User: The target is a DUF5666 domain-containing protein from an Acidobacteriota bacterium: MTRLKQLAFTGVLAATLALTSTSPAWSHHSHAMFDHDKEVTITGTVSQYIFRNPHVFLYMDVKNDAGETITYTVEFSNLTNMLKMGFAATTFKAGDKVTVTMHPLNDGRPGGNYIVATTEDGKQLGRL

The starting binder is a nanobody, numbered sequentially rather than by an antibody scheme: EVQLVESGGGLVQAGGSLRLSCVASGIDIEDDFMAWYRQPPGNERDWVATIGGGSTDYADSVKGRFTVSRDNAKNTLYLQMNSLEPEDTATYYCWDVFENIWGQGTLVTVSS

Backbone model:
């Protein structure tokens, strides 16, 4: 009588464990536009800093080898995460020098998803 | 070459509904961060709603009344506006974050 009940529980647990092994594939869809295997570091001048949910954005002007100004768009995190990492609405303003390390866009547009930012005075903020 | 064109604005009575459209050309807006802003007469441009990264967010003044969405097959962003009030009177703009481009705007007038 008791052995049949134990076999039924064992079968259910095994099926549950198999379903949990597929979780990592779904986490990439929310950021599919960025190359998470690459890191690019850019240095330039802040043109706009948007400190709002659902994501903070930084626009920065970077000079290329030809002397042309290219505006990069850097996606950051939500306000809660940004505040935990020490960012505030006042961390950047137009004209500030900034260095950003990011996962670049897959399609080659100038931009990426942040890893770390270095402020003009050398303070590092981000996913340290 | 890259353009955003808003439409669907007009005159509506308080309590009414409108759906705004923003048609993109020259880019694919799938997975881009897109936003709606509005500029009330004589005021600065205010954030309304954002869609991107698998989520949506809204200004407190429009939560529960406005819904942002997109149809990737039509390359179109929408703003469904319900329970409209005179304070919602503004020119509404769509914005593509990564391209940093704005549409020309569409005027919404809500009469009492």
């Amino acid at each position: 009588m008791t052995r049949l009940k134990q076999l039924a529980f064992t079968g259910v647990l095994a099926a549950t464990l198999a379903l949990t092994s597929t979780s990592p594939a779904w986490s990439h869809h929310s950021h599919a536009m960025f190359d998470h295997d690459k890191e690019v570091t850019i240095t330039g001048t802040v043109s706009q800093y948007i400190f709002r949910n659902p994501h903070v954005f930084l626009y920065m002007d970077v000079k290329n080898d030809a002397g042309e100004t290219i505006t990069y768009t850097v996606e950051f995190s939500n306000l809660t995460n940004m505040l935990k990492m020490g960012f505030a609405a006042t961390t950047f303003k137009a004209g500030d020098k900034v260095t950003v390390t990011m996962h670049p866009l897959n399609d080659g547009r100038p931009g990426g998803n942040y890893i770390v930012a270095t402020t003009e005075d050398g303070k590092q903020l981000g996913r340290l | 070459e890259v353009q955003l064109v808003e439409s669907g604005g007009g005159l509506v009575q308080a309590g009414g509904s409108l759906r705004l459209s923003c048609v993109a050309s020259g880019i694919d807006i799938e997975d881009d961060f897109m936003a709606w802003y509005r500029q009330p007469p004589g005021n600065e441009r205010d954030w309304v709603a954002t869609i991107g990264g698998g989520s949506t967010d809204y200004a407190d003044s429009v939560k529960g009344r406005f819904t942002v969405s997109r149809d990737n097959a039509k390359n179109t962003l929408y703003l469904q506006m319900n329970s409209l009030e005179p304070e919602d009177t503004a020119t509404y703009y769509c914005w593509d974050v990564f391209e940093n481009i704005w549409g020309q705007g569409t005027l919404v007038t809500v009469s009492s």

Where do they meet?

Advisor: All structures and binding effects here are computed predictions, not laboratory measurements. The nanobody covers target strands and neighbouring loops. In CDR1, its Asp32 forms a salt bridge with target Arg109, and its Phe33 lies against target His55, Phe57 and Glu75. CDR2 and framework Trp47 meet the target loop from Arg52 to Pro54. CDR3 crosses target Phe57, Tyr59 and Thr73.

User: Could Gly52Val weaken the interaction with the target?

Advisor: Yes, Gly52Val is predicted to weaken it. Gly52 in CDR2 has no steady target contact, and the variant cannot be placed reliably. Valine may lack room among the present neighbours. The parent sequence, meaning the best design so far, is unchanged.

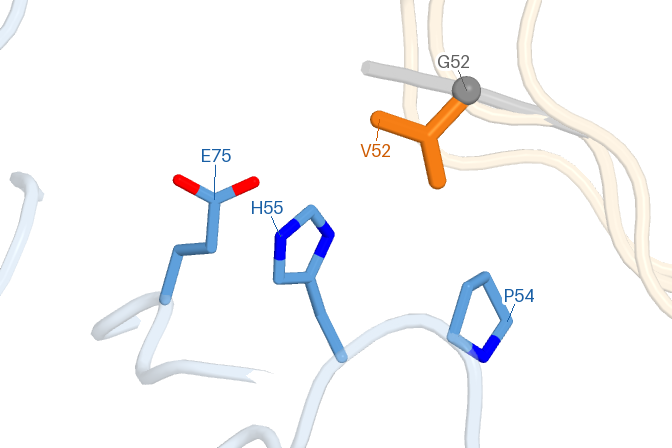
Gly52Val is overlaid on the earlier pose, with the old residue gray, the new orange, and target Pro54, His55 and Glu75 blue. These views use one predicted model apiece and draw its polar contacts as dashes; the discussion ignores those that don't recur across predictions.

User: Say whether Gly53Ser raises binding.

Advisor: It doesn't; predicted binding is about flat. The CDR2 glycine only grazes target Ser30, whereas serine hydrogen-bonds to the backbone of target His29 and Ser30 and rests against that histidine. Binder Tyr37 also gains a hydrogen bond to target Arg52. These bonds may merely replace bonds to water, and serine is not kept.

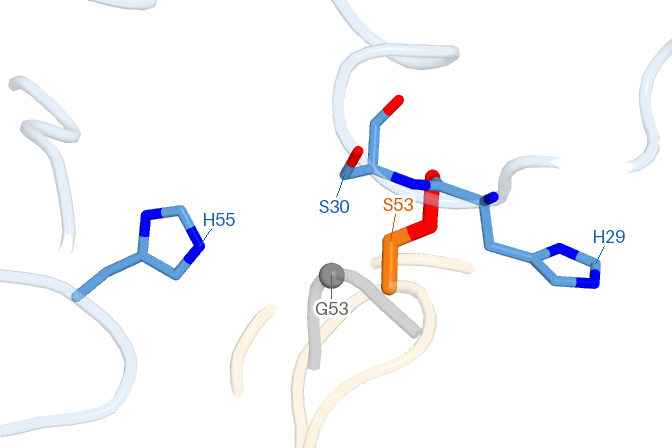
Gly53Ser is shown with target His29, Ser30 and His55.

User: Do Phe33Tyr, Phe98Tyr and Glu99Arg together confer improved recognition of the target?

Advisor: No, modelled recognition worsens, and no dependable pose emerges. In the parent sequence, Phe33 touches target His55, Phe57 and Glu75, Phe98 nestles among target Met33, Phe34, Phe57, Thr73 and Leu105, and Glu99 pairs with target Arg109. Either added hydroxyl or the charge reversal could be responsible.

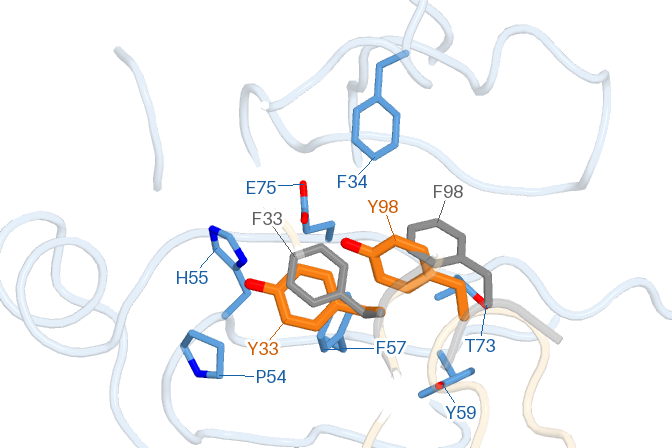
Phe98Tyr and Phe33Tyr are overlaid on the earlier pose near target Phe34, His55, Phe57 and Glu75.

User: Would Thr50Leu bind any differently from the parent sequence?

Advisor: Yes, it is expected to bind more weakly. Thr50 in CDR2 sits against target Pro54, and with leucine the placement becomes uncertain. The longer side chain may crowd this loop.

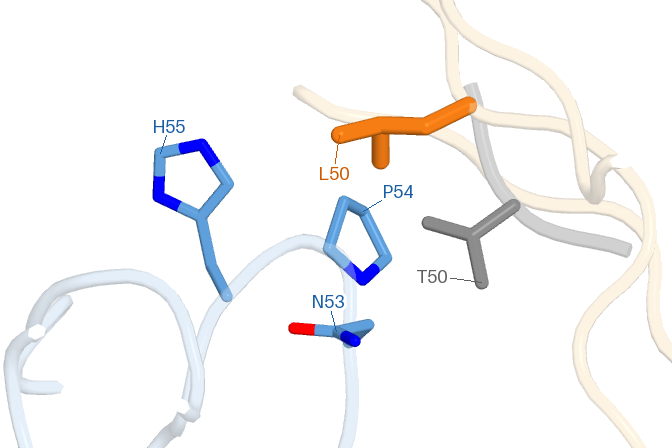
Thr50Leu appears beside target Asn53, Pro54 and His55.

User: If the binder carried Glu99Arg alone, would its binding get stronger?

Advisor: No, it is predicted to weaken instead. Glu99 in CDR3 forms a salt bridge with target Arg109, while the variant has no clear pose. Replacing attraction with repulsion between two arginines is a plausible cause.

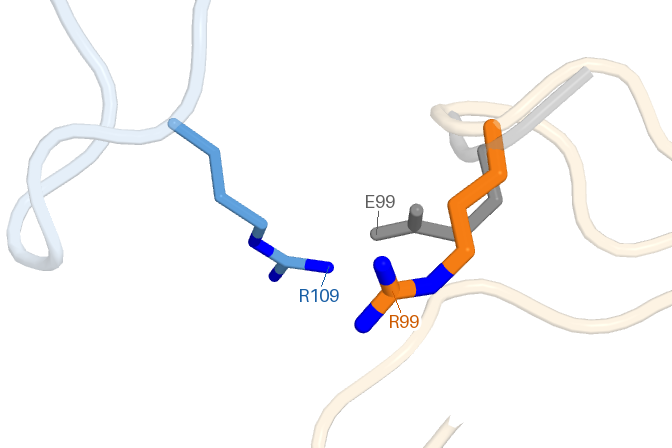
Glu99Arg is drawn with target Arg109.

User: Is Asp57Ala tolerated without loss of affinity?

Advisor: No, computed affinity drops. Asp57 in CDR2 leans on target Asn53 and Pro54, and alanine leaves the binding geometry unresolved. A methyl group may be too short or too nonpolar for that spot.

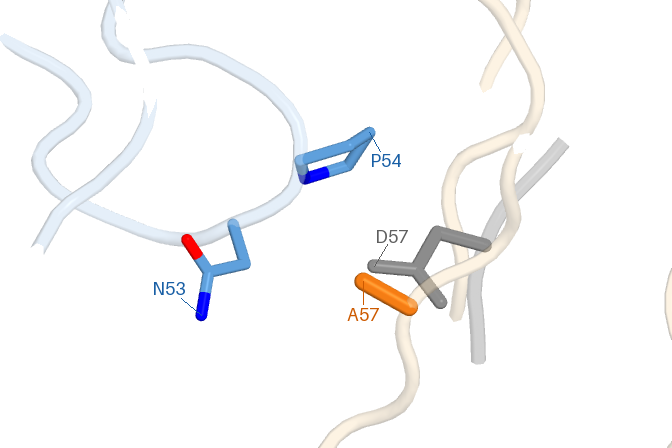
Asp57Ala is shown with target Asn53 and Pro54.

User: Could Phe33Tyr with Phe98Asp weaken the interaction?

Advisor: Yes, the pair is predicted to weaken it. Both original binder rings contact target Phe57, and the variant yields no trustworthy pose. Burying aspartate near target Met33, Phe34 and Leu105 is probably costly, although this trial cannot separate that from the tyrosine's effect.

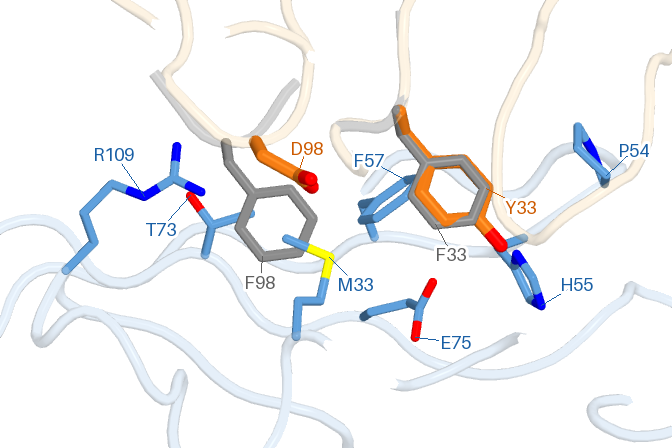
Phe98Asp and Phe33Tyr are overlaid on the earlier pose near target Met33, His55, Phe57 and Glu75.

User: Say whether combining Gly53Asn, Asp57Ser and Val97Ile raises binding.

Advisor: It doesn't; it lowers predicted binding. Originally, binder Gly53 brushes target Ser30, binder Asp57 meets target Asn53 and Pro54, and binder Val97 touches target Phe57, with a backbone hydrogen bond to target Tyr59. The variant's placement is uncertain, and no single substitution can be blamed.

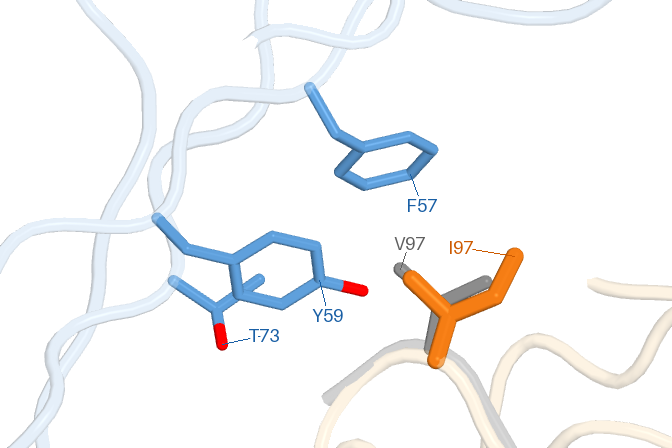
Val97Ile appears with target Phe57, Tyr59 and Thr73.

User: Does Phe33Ile confer improved recognition?

Advisor: No, recognition is expected to worsen. The CDR1 ring spans target His55, Phe57 and Glu75, whereas isoleucine gives no reliable arrangement. It may give up that packing without supplying anything in return.

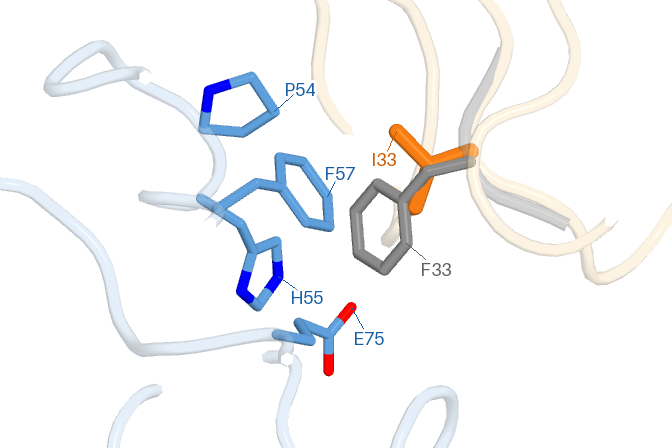
Phe33Ile is drawn with target Pro54, His55, Phe57 and Glu75.

User: Would Asn100Leu bind any differently from the parent sequence?

Advisor: Yes, far more strongly in the prediction. Asn100 in CDR3 touches target Tyr59, and leucine reaches target Thr71 as well. A nonpolar side chain probably suits the tyrosine ring and threonine methyl better. The gain comes although binder Trp95 loses contact with target Ile50 and Tyr59, and binder Phe98 loses its backbone hydrogen bond to target Thr73. This becomes the parent sequence.

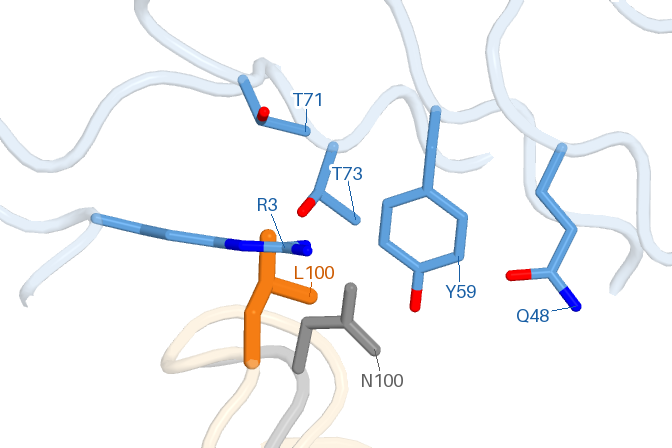
Asn100Leu is shown with target Tyr59, Thr71 and Thr73.

User: If the binder carried Phe98Trp, would its binding get stronger?

Advisor: No, modelled binding stays about the same. Tryptophan keeps the phenylalanine's contacts with target Met33, Phe34, Thr73, Leu105 and Arg109 and adds target Glu75 and Gly111, while binder Asp31 stops packing against target Met33. Phenylalanine seems to cover this patch adequately, and it stays.

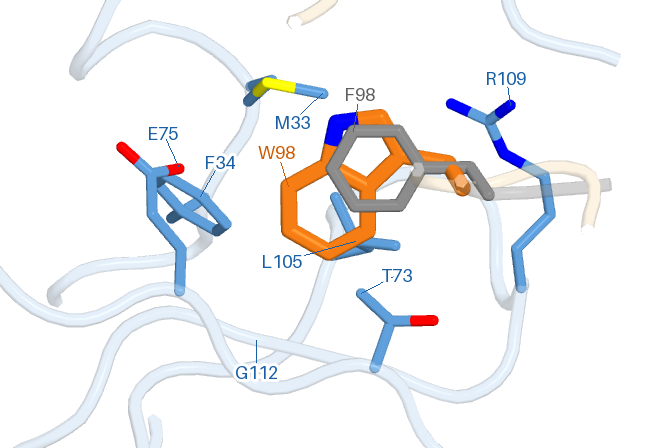
Phe98Trp appears among target Met33, Phe34, Thr73, Glu75, Leu105 and Arg109.

User: Is Phe33Ile tolerated without loss of affinity now that the binder has Leu100?

Advisor: No, predicted affinity falls sharply. Binder Phe33 here contacts target Pro54, His55, Phe57 and Glu75, and isoleucine again leaves the pose in doubt. The improved CDR3 apparently cannot compensate.

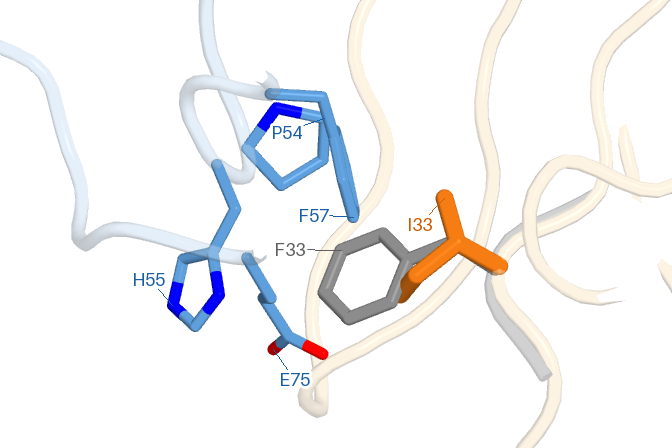
Phe33Ile is overlaid on the earlier pose beside target Pro54, His55, Phe57 and Glu75.

User: Could Val97Phe weaken the interaction?

Advisor: Unlikely; it is predicted to strengthen it. Both CDR3 residues rest on target Phe57 and make backbone hydrogen bonds to target Tyr59 and Thr73. With the partners unchanged, broader ring-to-ring packing is only a possible explanation. Phe97 joins the parent sequence.

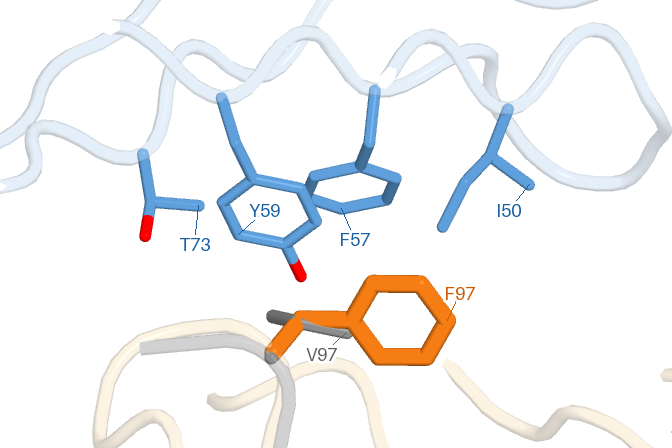
Val97Phe is drawn with target Ile50, Phe57, Tyr59 and Thr73.

User: Say whether Phe97Ala raises binding.

Advisor: It doesn't; it greatly lowers computed binding. The ring against target Phe57 is removed, and no convincing pose remains. Alanine could in principle make the same backbone hydrogen bonds, so side-chain bulk probably helps seat this part of CDR3.

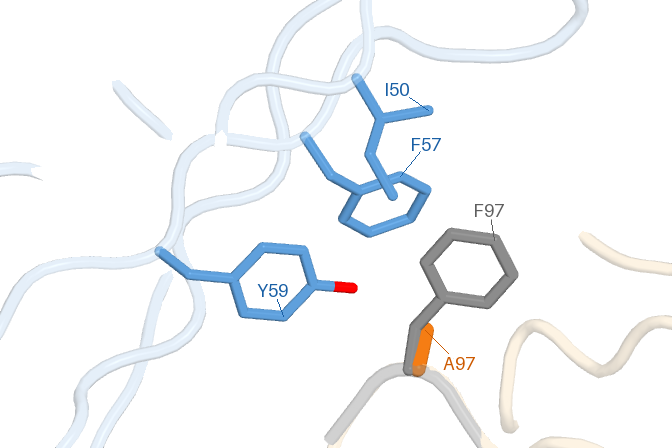
Phe97Ala is shown with target Ile50, Phe57 and Tyr59.

User: Does Asp28Thr confer improved recognition?

Advisor: Yes, predicted recognition improves. Neither residue at this CDR1 position touches the target consistently, though binder Phe98 gains contact with target Glu75. Direct contacts do not explain the result; loop shape or reduced negative charge might. Thr28 is carried forward.

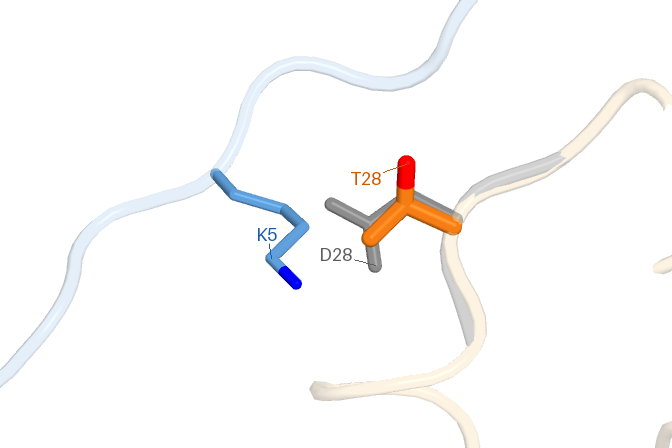
Asp28Thr appears with target Lys5, with the old binder overlaid on the new pose.

User: Would Asp31Asn with Asp32Glu bind any differently from the parent sequence?

Advisor: Yes, the pair is expected to bind more strongly. Binder Asp31 skims target Met33, and asparagine also lightly touches target His29 and Ala32. Binder Glu32 preserves the salt bridge to target Arg109, despite approaching the negative target Asp107. Binder Phe33 trades target Pro54 for Met33 and Phe34, and binder Gly52 gains a backbone hydrogen bond to target His55. CDR1 may settle better, but neither substitution can be credited alone. Both are kept.

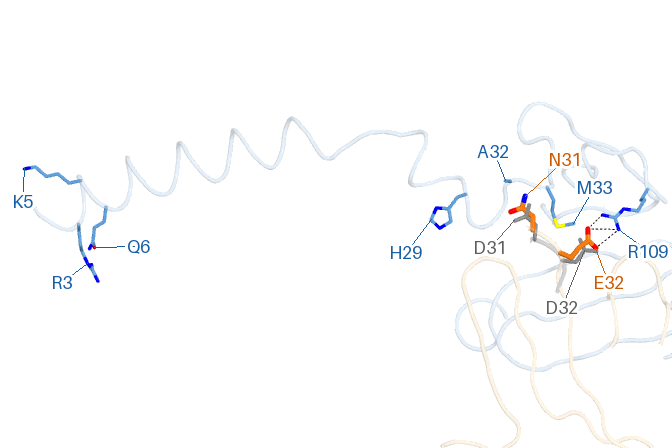
Asp32Glu and Asp31Asn are drawn with target His29, Ala32, Met33 and Arg109.

User: If the binder carried Phe33Ser, Gly52Val and Leu100Ile, would its binding get stronger?

Advisor: Yes, it is predicted to get stronger. Binder Ser33 gives up the ring's contacts with target Met33, Phe34 and His55, still touches target Phe57, and hydrogen-bonds to target Glu75. Binder Val52 replaces glycine's backbone bond with packing against target Pro54, His55 and Phe57. Binder Ile100 retains leucine's partners, target Tyr59 and Thr71. The pose shifts, and binder Asp57 leaves target Pro54.

Since Gly52Val alone is unfavorable in the starting design, shrinking binder residue 33 may make room for valine, though no trial isolates that pairing. All three are kept.

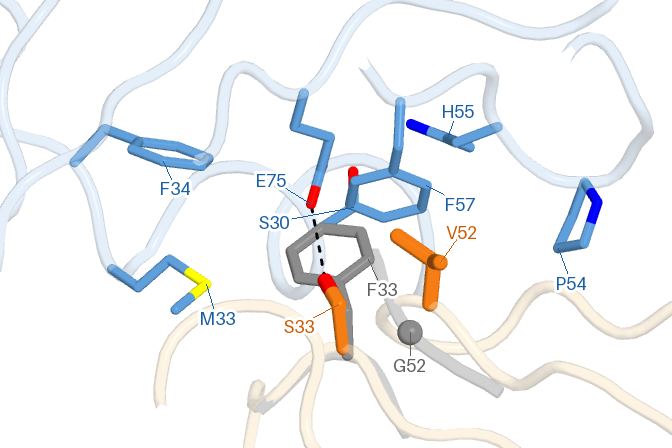
Phe33Ser and Gly52Val are shown with target Pro54, His55, Phe57 and Glu75.

User: Which design is best overall?

Advisor: It carries Asp28Thr, Asp31Asn, Asp32Glu, Phe33Ser, Gly52Val, Val97Phe and Asn100Ile: EVQLVESGGGLVQAGGSLRLSCVASGITIENESMAWYRQPPGNERDWVATIVGGSTDYADSVKGRFTVSRDNAKNTLYLQMNSLEPEDTATYYCWDFFEIIWGQGTLVTVSS

Its interface is confidently modelled, and its predicted binding is far better than the starting design's.

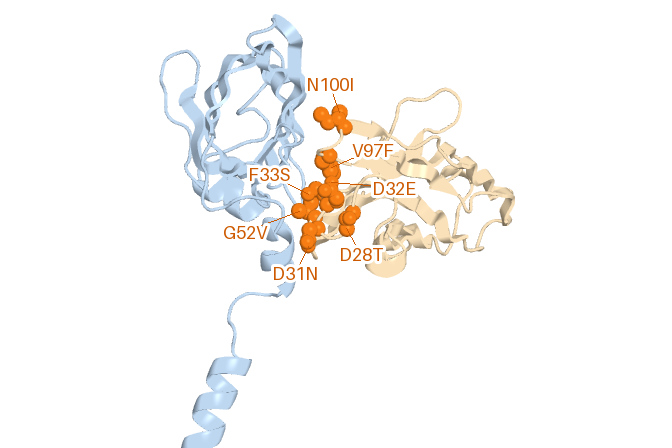
The final complex shows the target in pale blue and the binder in pale orange, with side chains that differ from the start as orange spheres.

User: What does this target want from a binder?

Advisor: The predictions favor a largely hydrophobic CDR3: phenylalanine at 97 against target Phe57, phenylalanine or tryptophan at 98 beside target Met33, Phe34 and Leu105, and leucine or isoleucine at 100 over target Tyr59 and Thr71. They also favor acidic side chains at binder positions 32 and 99, both paired with target Arg109.

Around target Pro54, they favor keeping binder Thr50 and Asp57. Target His55, Phe57 and Glu75 accept either binder Phe33 with Gly52 or, as in the best design, Ser33 with Val52. Neutral residues at binder positions 28 and 31 accompany predicted gains, for less clear reasons.

The binder changes to avoid, according to the predictions, are arginine at 99, alanine at 97 or 57, leucine at 50, isoleucine at 33, and valine at 52 on its own. Aspartate at 98 is also suspect, though it appears only in combination.